The starting design is a nanobody set against a DUF1893 domain-containing protein from Clostridia.

Target: MNKQLTDLEIAKDLLYQENLTICIVKNGSVIHKSNQKGIYPMYEAITEKYQQLGGASVADRVIGRAAAMLNVYANTQDVFSEIVSKSAETILHNNEINLSYNQSVPYIKNRSQDDLCPIEKISSKVADTDYVILMSKIKEFLISVKILQEN

Starting nanobody: QVQLQESGGGLVQPGGSLTLSCAASGYTLSDYNSGWFRQAPGKENEGVAAILTSGGRKTYADSVKGRFTISRDNAKDTVYLRMNSLKPEDTAIYYCASFLWDKATRDFEAYWGQGTQVTVSS

Predicted complex (target, then binder):
Amino acid sequence: MNKQLTDLEIAKDLLYQENLTICIVKNGSVIHKSNQKGIYPMYEAITEKYQQLGGASVADRVIGRAAAMLNVYANTQDVFSEIVSKSAETILHNNEINLSYNQSVPYIKNRSQDDLCPIEKISSKVADTDYVILMSKIKEFLISVKILQEN
Amino acid sequence: QVQLQESGGGLVQPGGSLTLSCAASGYTLSDYNSGWFRQAPGKENEGVAAILTSGGRKTYADSVKGRFTISRDNAKDTVYLRMNSLKPEDTAIYYCASFLWDKATRDFEAYWGQGTQVTVSS
Repeated sequence: MNKQLTDLEIAKDLLYQENLTICIVKNGSVIHKSNQKGIYPMYEAITEKYQQLGGASVADRVIGRAAAMLNVYANTQDVFSEIVSKSAETILHNNEINLSYNQSVPYIKNRSQDDLCPIEKISSKVADTDYVILMSKIKEFLISVKILQEN
Repeated sequence: QVQLQESGGGLVQPGGSLTLSCAASGYTLSDYNSGWFRQAPGKENEGVAAILTSGGRKTYADSVKGRFTISRDNAKDTVYLRMNSLKPEDTAIYYCASFLWDKATRDFEAYWGQGTQVTVSS
């Protein structure tokens, strides 16, 4: 017997079935998905689809402080991550976004595990309601690593 | 022409209350995110509260949660910040802003008021 899947269950299933890094579902439909790493998929969802994101469910493999702030800014409702940072957990909780996760860590580290990842460093210097500053710094970073082209 | 005009600032004792108002003209206020920001002398501008157009979520800085309330009256094109239980640390110039990401420029379209002073002092 088939049961009705929630938007979050659909997003989680697709995350694994399609080997994605992020999947965003609203009203049973996929709004956004990507297999690109880092903050860019969530940034892209906001810059392209902001008005559609309110109330959506997000499955995202890694959620640090910046991604949590972007989820608040987008007004998502339910969030799953494999790895969440403590700062992200606090931000999502304080903004009444339902969070489930496999693992909580103090902060998101770089690949070498000897420092914060670049976006975690950037967001640590931005207050958790300063979405304009955060988005501007993310854009600068994405240009610097050549994910976005310079204008 | 687009304008934002704050009012309601002033001098208040610790524990007191103030309500700030921000009147918008020249655009439809509800098409944008609305926010209150503040800057104390020698400090960086910080976000205090916002109303986000994606679902109308209200967000607050940790330092003001439970004490401040943002609201918006779209019929009057006015944003409010009700501030209760004021502390000396809340002393700052308070600015209202409207902001929304513009895909074409890859930047925020943002409108700012000129600010209103709030001073919390015995």

Numbering is sequential along each chain, with no antibody scheme. The nanobody's CDR1 and CDR2 meet the target around Y50 and Y73–N75, largely through hydrogen bonds, while CDR3 rests on helical residues including T47, E48, V132 and M135. All structures and binding changes here are computed, not measured. Each step swaps residues in the parent, the best nanobody so far.

## Step 1: A110E

A110, in CDR3, has no steady target contact. Where does A110E land relative to the parent?

Prediction: Above it, and it becomes the parent. E110 only grazes target V132, so the contacts leave the gain unexplained.

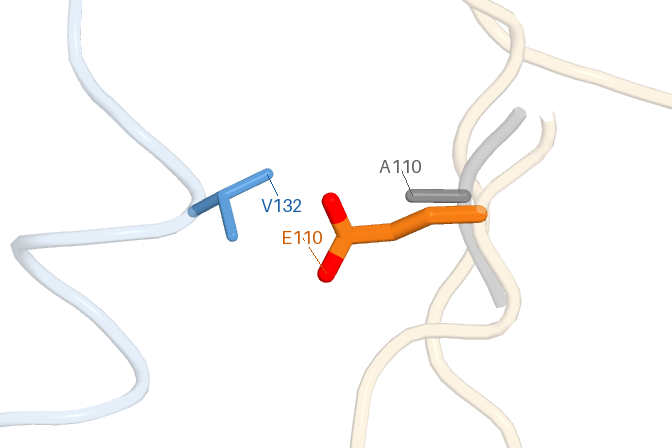
A110E near V132, with the old side chain gray, the new one orange and the target blue. Each close-up shows one of several predicted models, with close polar atoms joined by dashes; the text counts only contacts that most of the models share.

## Step 2: W101V

W101, in CDR3, packs against target Y43, T47 and M135. Is predicted binding lower or higher after W101V?

Prediction: Far lower, and the parent stays. No reliable pose emerges. Valine is probably too small to span the surface that tryptophan covers.

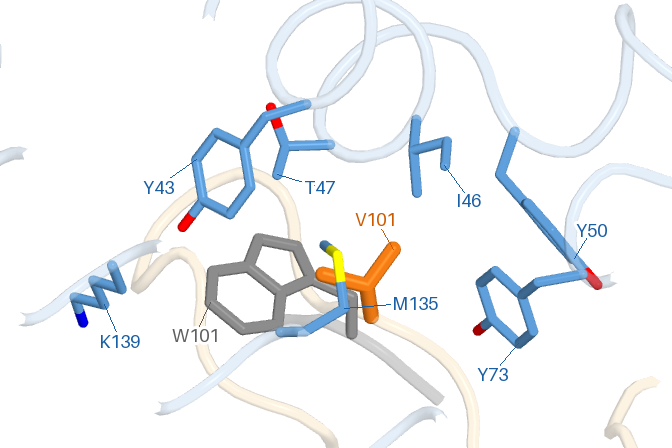
W101V with target Y43, T47 and M135.

## Step 3: L52K/L100I/D107T

L52 in CDR2 rests on target Y73 and Y131. In CDR3, L100 rests on target Y50 and D107 brushes K139. How does predicted affinity respond to L52K/L100I/D107T?

Prediction: It falls sharply, with no convincing placement, so the parent stays. Burying lysine's charge against aromatic rings may be costly, but no swap is isolated.

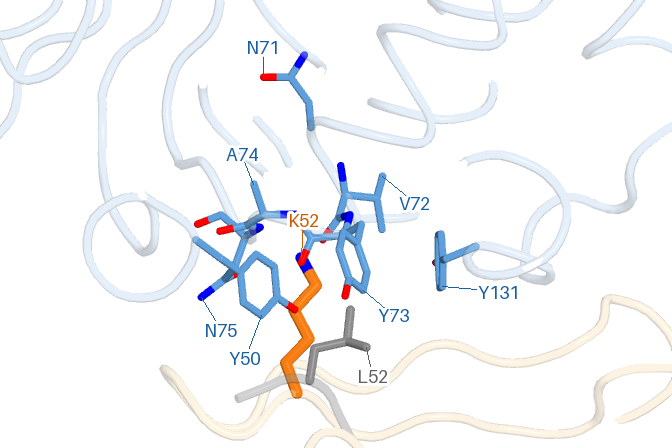
L52K, overlaid on the parent's pose, with target Y73 and Y131.

## Step 4: S54N

S54, in CDR2, hydrogen-bonds to the target backbone at Y50, G54 and A74. Where does S54N rank against the parent?

Prediction: Above it, and the swap is kept. N54 retains the Y50 and A74 backbone bonds and adds one to Y50's side chain, which may outweigh losing the G54 bond and binder T53's bond to target Q51.

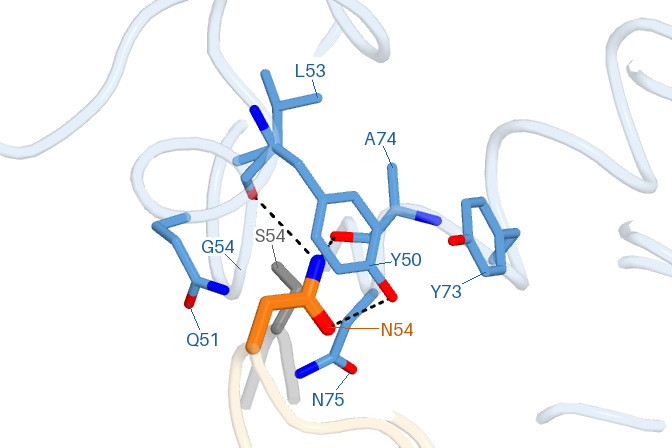
S54N among target Y50, G54, A74 and N75.

## Step 5: K103H

K103, in CDR3, forms a salt bridge with target E48. Does K103H lower or raise predicted binding?

Prediction: It lowers it greatly and is dropped. H103 still packs against E48, but the salt bridge disappears, probably because histidine is shorter and mostly uncharged.

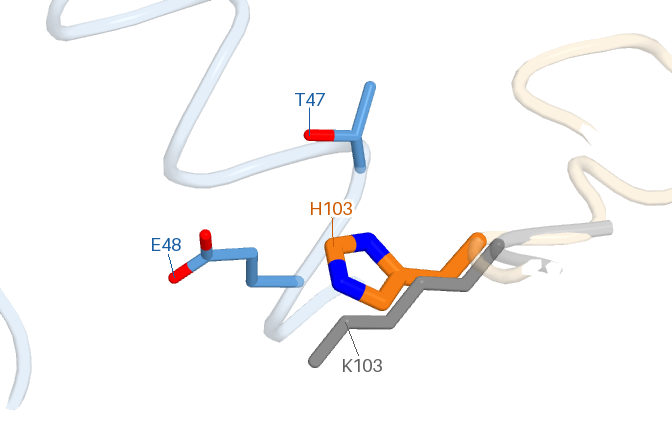
K103H beside target T47 and E48.

## Step 6: R106P

R106, in CDR3, bonds through its backbone to target K139, hydrogen-bonds to Q149's backbone and leans on N151. What does R106P do to predicted affinity?

Prediction: It falls steeply, and the parent stays. The model cannot place the variant with confidence. Proline restricts the backbone and may distort the loop where it meets K139.

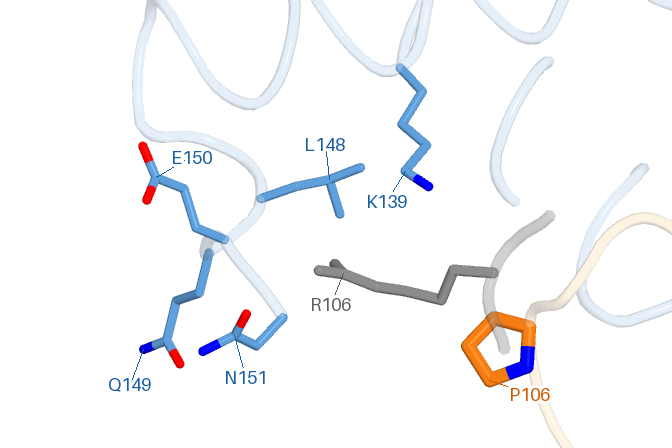
R106P, overlaid on the parent's pose, with target K139, Q149 and N151.

## Step 7: L100I/R106L/F108I

In CDR3, L100 touches target Y50, R106 reaches K139, Q149 and N151, and F108 covers Y73, V132 and M135. Where does L100I/R106L/F108I land?

Prediction: Far below the parent, with no dependable pose, and it is dropped. Losing the ring at 108 could matter, as could L100I, shared with step 3, but neither is separated here.

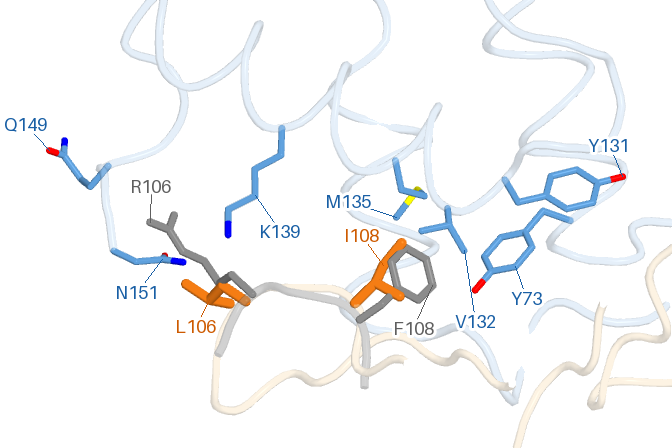
R106L/F108I with target Y73, V132, M135 and K139.

## Step 8: F108Y

F108 sits on target Y73, V132 and M135. Is predicted binding lower or higher after F108Y?

Prediction: Essentially the same, so the parent stays. Y108 keeps that packing and hydrogen-bonds to Y73, while binder W101 loses target M135. The gain and loss may cancel.

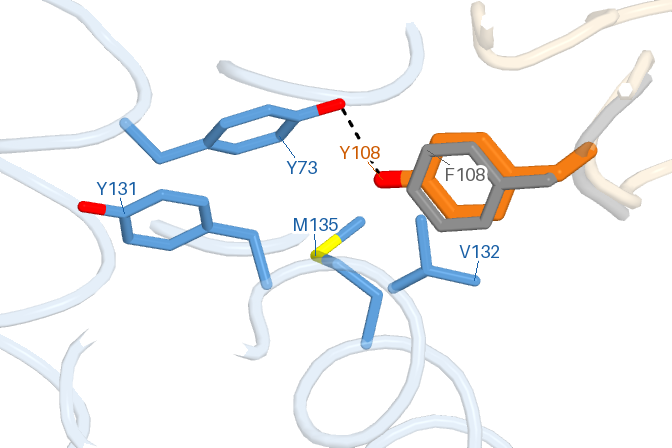
F108Y against target Y73, V132 and M135.

## Step 9: F99L

F99, in CDR3, packs against target V132. How does predicted affinity change with F99L?

Prediction: It falls sharply, and F99 stays. L99 touches target Y73 and M135 as well as V132, but the pose shifts and binder N54 loses its backbone bond to target N75. An aromatic ring here may help hold the nanobody in register.

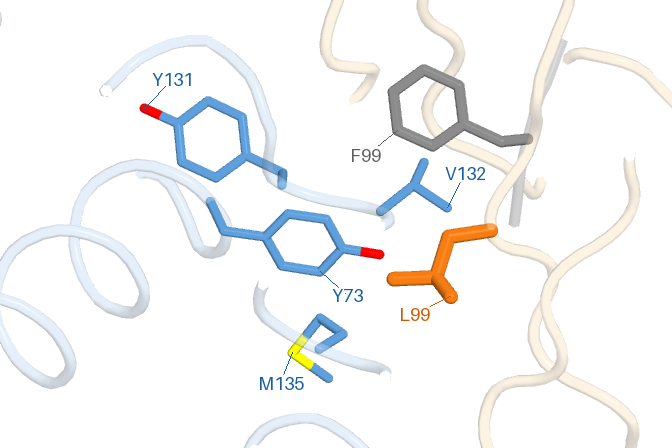
F99L with target Y73, V132 and M135.

## Step 10: N33M/N54Q/R57S

N33 in CDR1 hydrogen-bonds to target Y50 and Y73. In CDR2, N54 bonds to target Y50, A74 and N75, and R57 to N75, T76 and N95. Where does N33M/N54Q/R57S stand against the parent?

Prediction: Far below it, with no trustworthy pose, and it is set aside. Disturbing three hydrogen-bonding positions together probably dismantles the polar network, though their shares are unknown.

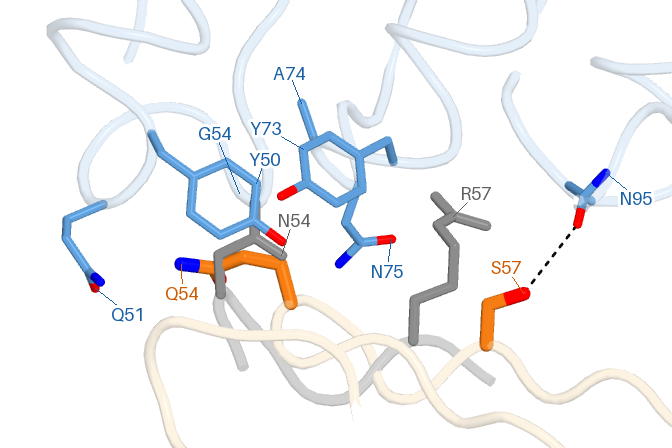
N54Q/R57S near target Y50, A74, N75 and N95.

## Step 11: T53I/G55L/E109I

In CDR2, T53 grazes target Y50 and Q51, and G55 grazes target N75. E109 in CDR3 has no steady contact. Is predicted binding lower or higher after T53I/G55L/E109I?

Prediction: Higher, and all three carry forward. I53 packs against target Y50 and Q51, L55 covers target G54, and I109 remains clear of the target. Extra nonpolar coverage at the rim plausibly helps, but no single swap can take the credit.

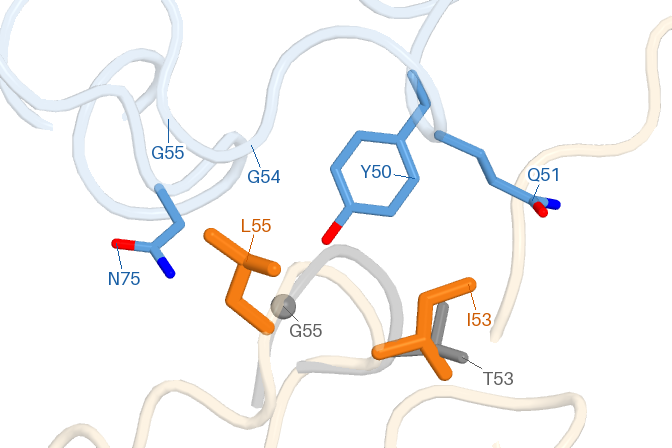
T53I/G55L beside target Y50, Q51 and G54.

## Step 12: N33L

N33 hydrogen-bonds to target Y50 and Y73. What happens to predicted affinity with N33L?

Prediction: It drops a long way, so N33 stays. L33 loses both bonds and merely brushes target V132. The two tyrosine hydroxyls seem to need a polar partner.

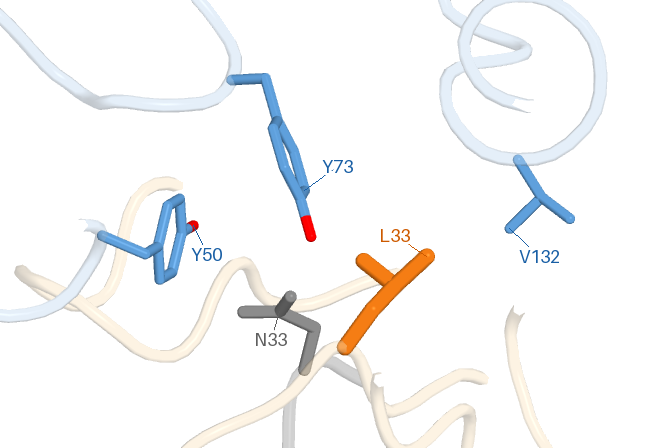
N33L with target Y50, Y73 and V132.

## Step 13: F99Y/R106L/F108W

F99 touches target V132, R106 bonds to K139, Q149 and N151, and F108 covers Y73, V132 and M135. Where does F99Y/R106L/F108W land?

Prediction: Below the parent, which stays. Y99 keeps target V132, and W108 adds Y131 and a bond to V132's backbone. L106 holds K139 but loses Q149 and N151. The contacts do not reveal which swap is responsible.

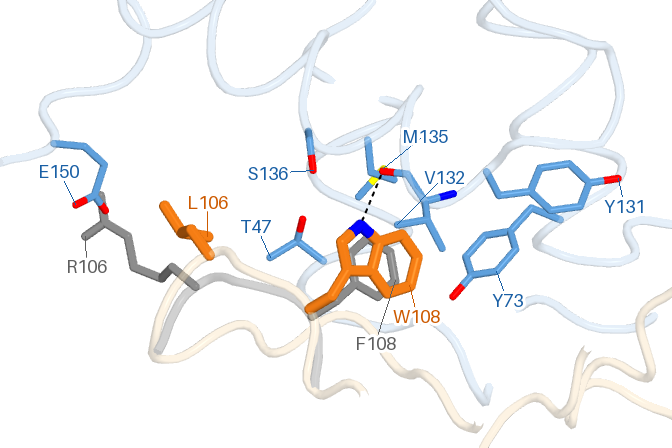
R106L/F108W near target Y73, Y131, V132 and M135.

## Step 14: I53Y/F99S/L100M

I53 rests on target Y50 and Q51, F99 on V132, and L100 on Y50. Does I53Y/F99S/L100M lower or raise predicted binding?

Prediction: It lowers it greatly, leaving no credible pose, and the parent stays. Losing the ring at 99 fits step 9, though the two swaps beside target Y50 may also contribute.

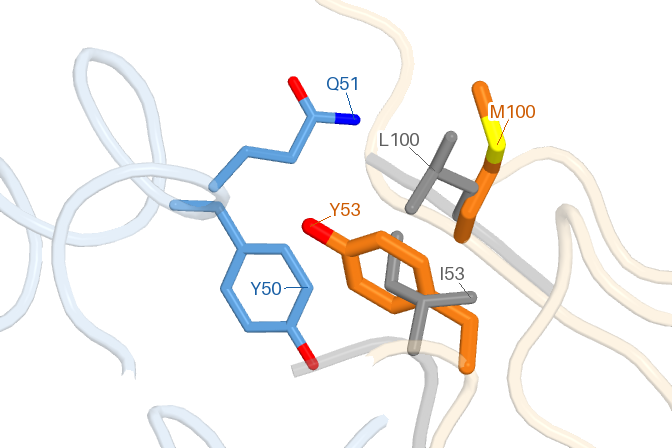
I53Y/L100M beside target Y50 and Q51.

## Step 15: N33D/F99W/R106N

N33 bonds to target Y50 and Y73, F99 touches V132, and R106 bonds to K139, Q149 and N151. How does predicted affinity respond to N33D/F99W/R106N?

Prediction: It holds about steady, so the parent stays. D33 keeps both tyrosine bonds, W99 keeps V132 and adds a bond to Y73, and N106 retains only the backbone bond to K139. Arginine at 106 appears dispensable, at least in this combination.

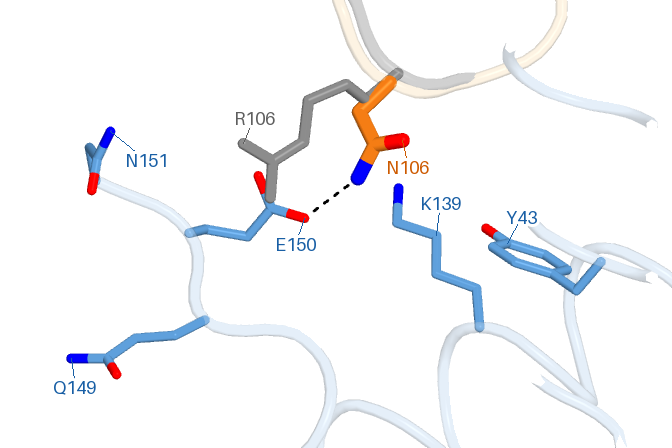
R106N near target K139, Q149 and N151.

## What the predictions favor

The best design overall comes from step 11. It carries T53I/S54N/G55L/E109I/A110E and is predicted to bind far better than the start, with a confidently modelled interface.

Final nanobody: QVQLQESGGGLVQPGGSLTLSCAASGYTLSDYNSGWFRQAPGKENEGVAAILINLGRKTYADSVKGRFTISRDNAKDTVYLRMNSLKPEDTAIYYCASFLWDKATRDFIEYWGQGTQVTVSS

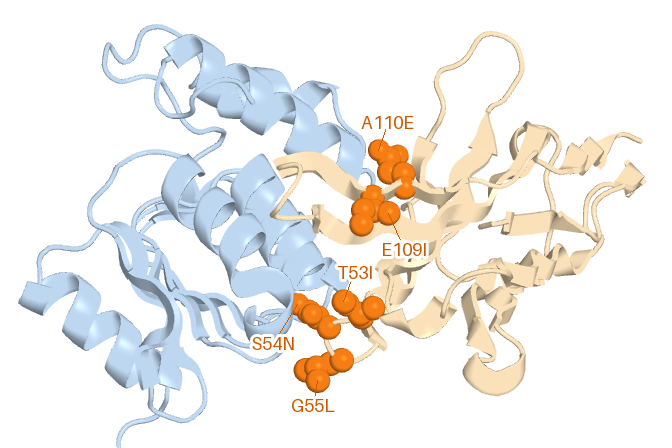
The final complex, with the target pale blue, the nanobody pale orange and side chains that differ from the start as orange spheres.

Around target Y50 and Y73–N75, the predictions favor short hydrogen-bonding side chains: asparagine, or possibly aspartate, at binder position 33, and asparagine at 54. Binder L52, R57 and L100 also contact this region, though none is changed alone. Nonpolar I53 and L55 suit its rim as part of a combined swap.

The target's T47, V132 and M135 surface favors aromatic rings: tryptophan at binder 101, phenylalanine or tyrosine at 108, and a ring at 99. Lysine is preferred over histidine at 103, facing target E48, although the final model shows only packing there. Glutamate is favored over alanine at 110 for unclear reasons.

The predictions argue against shrinking the side chains at 99 or 101, making 33 nonpolar, or placing proline at 106, where the backbone meets target K139. Extra contacts alone do not ensure better predicted binding, especially when the pose moves.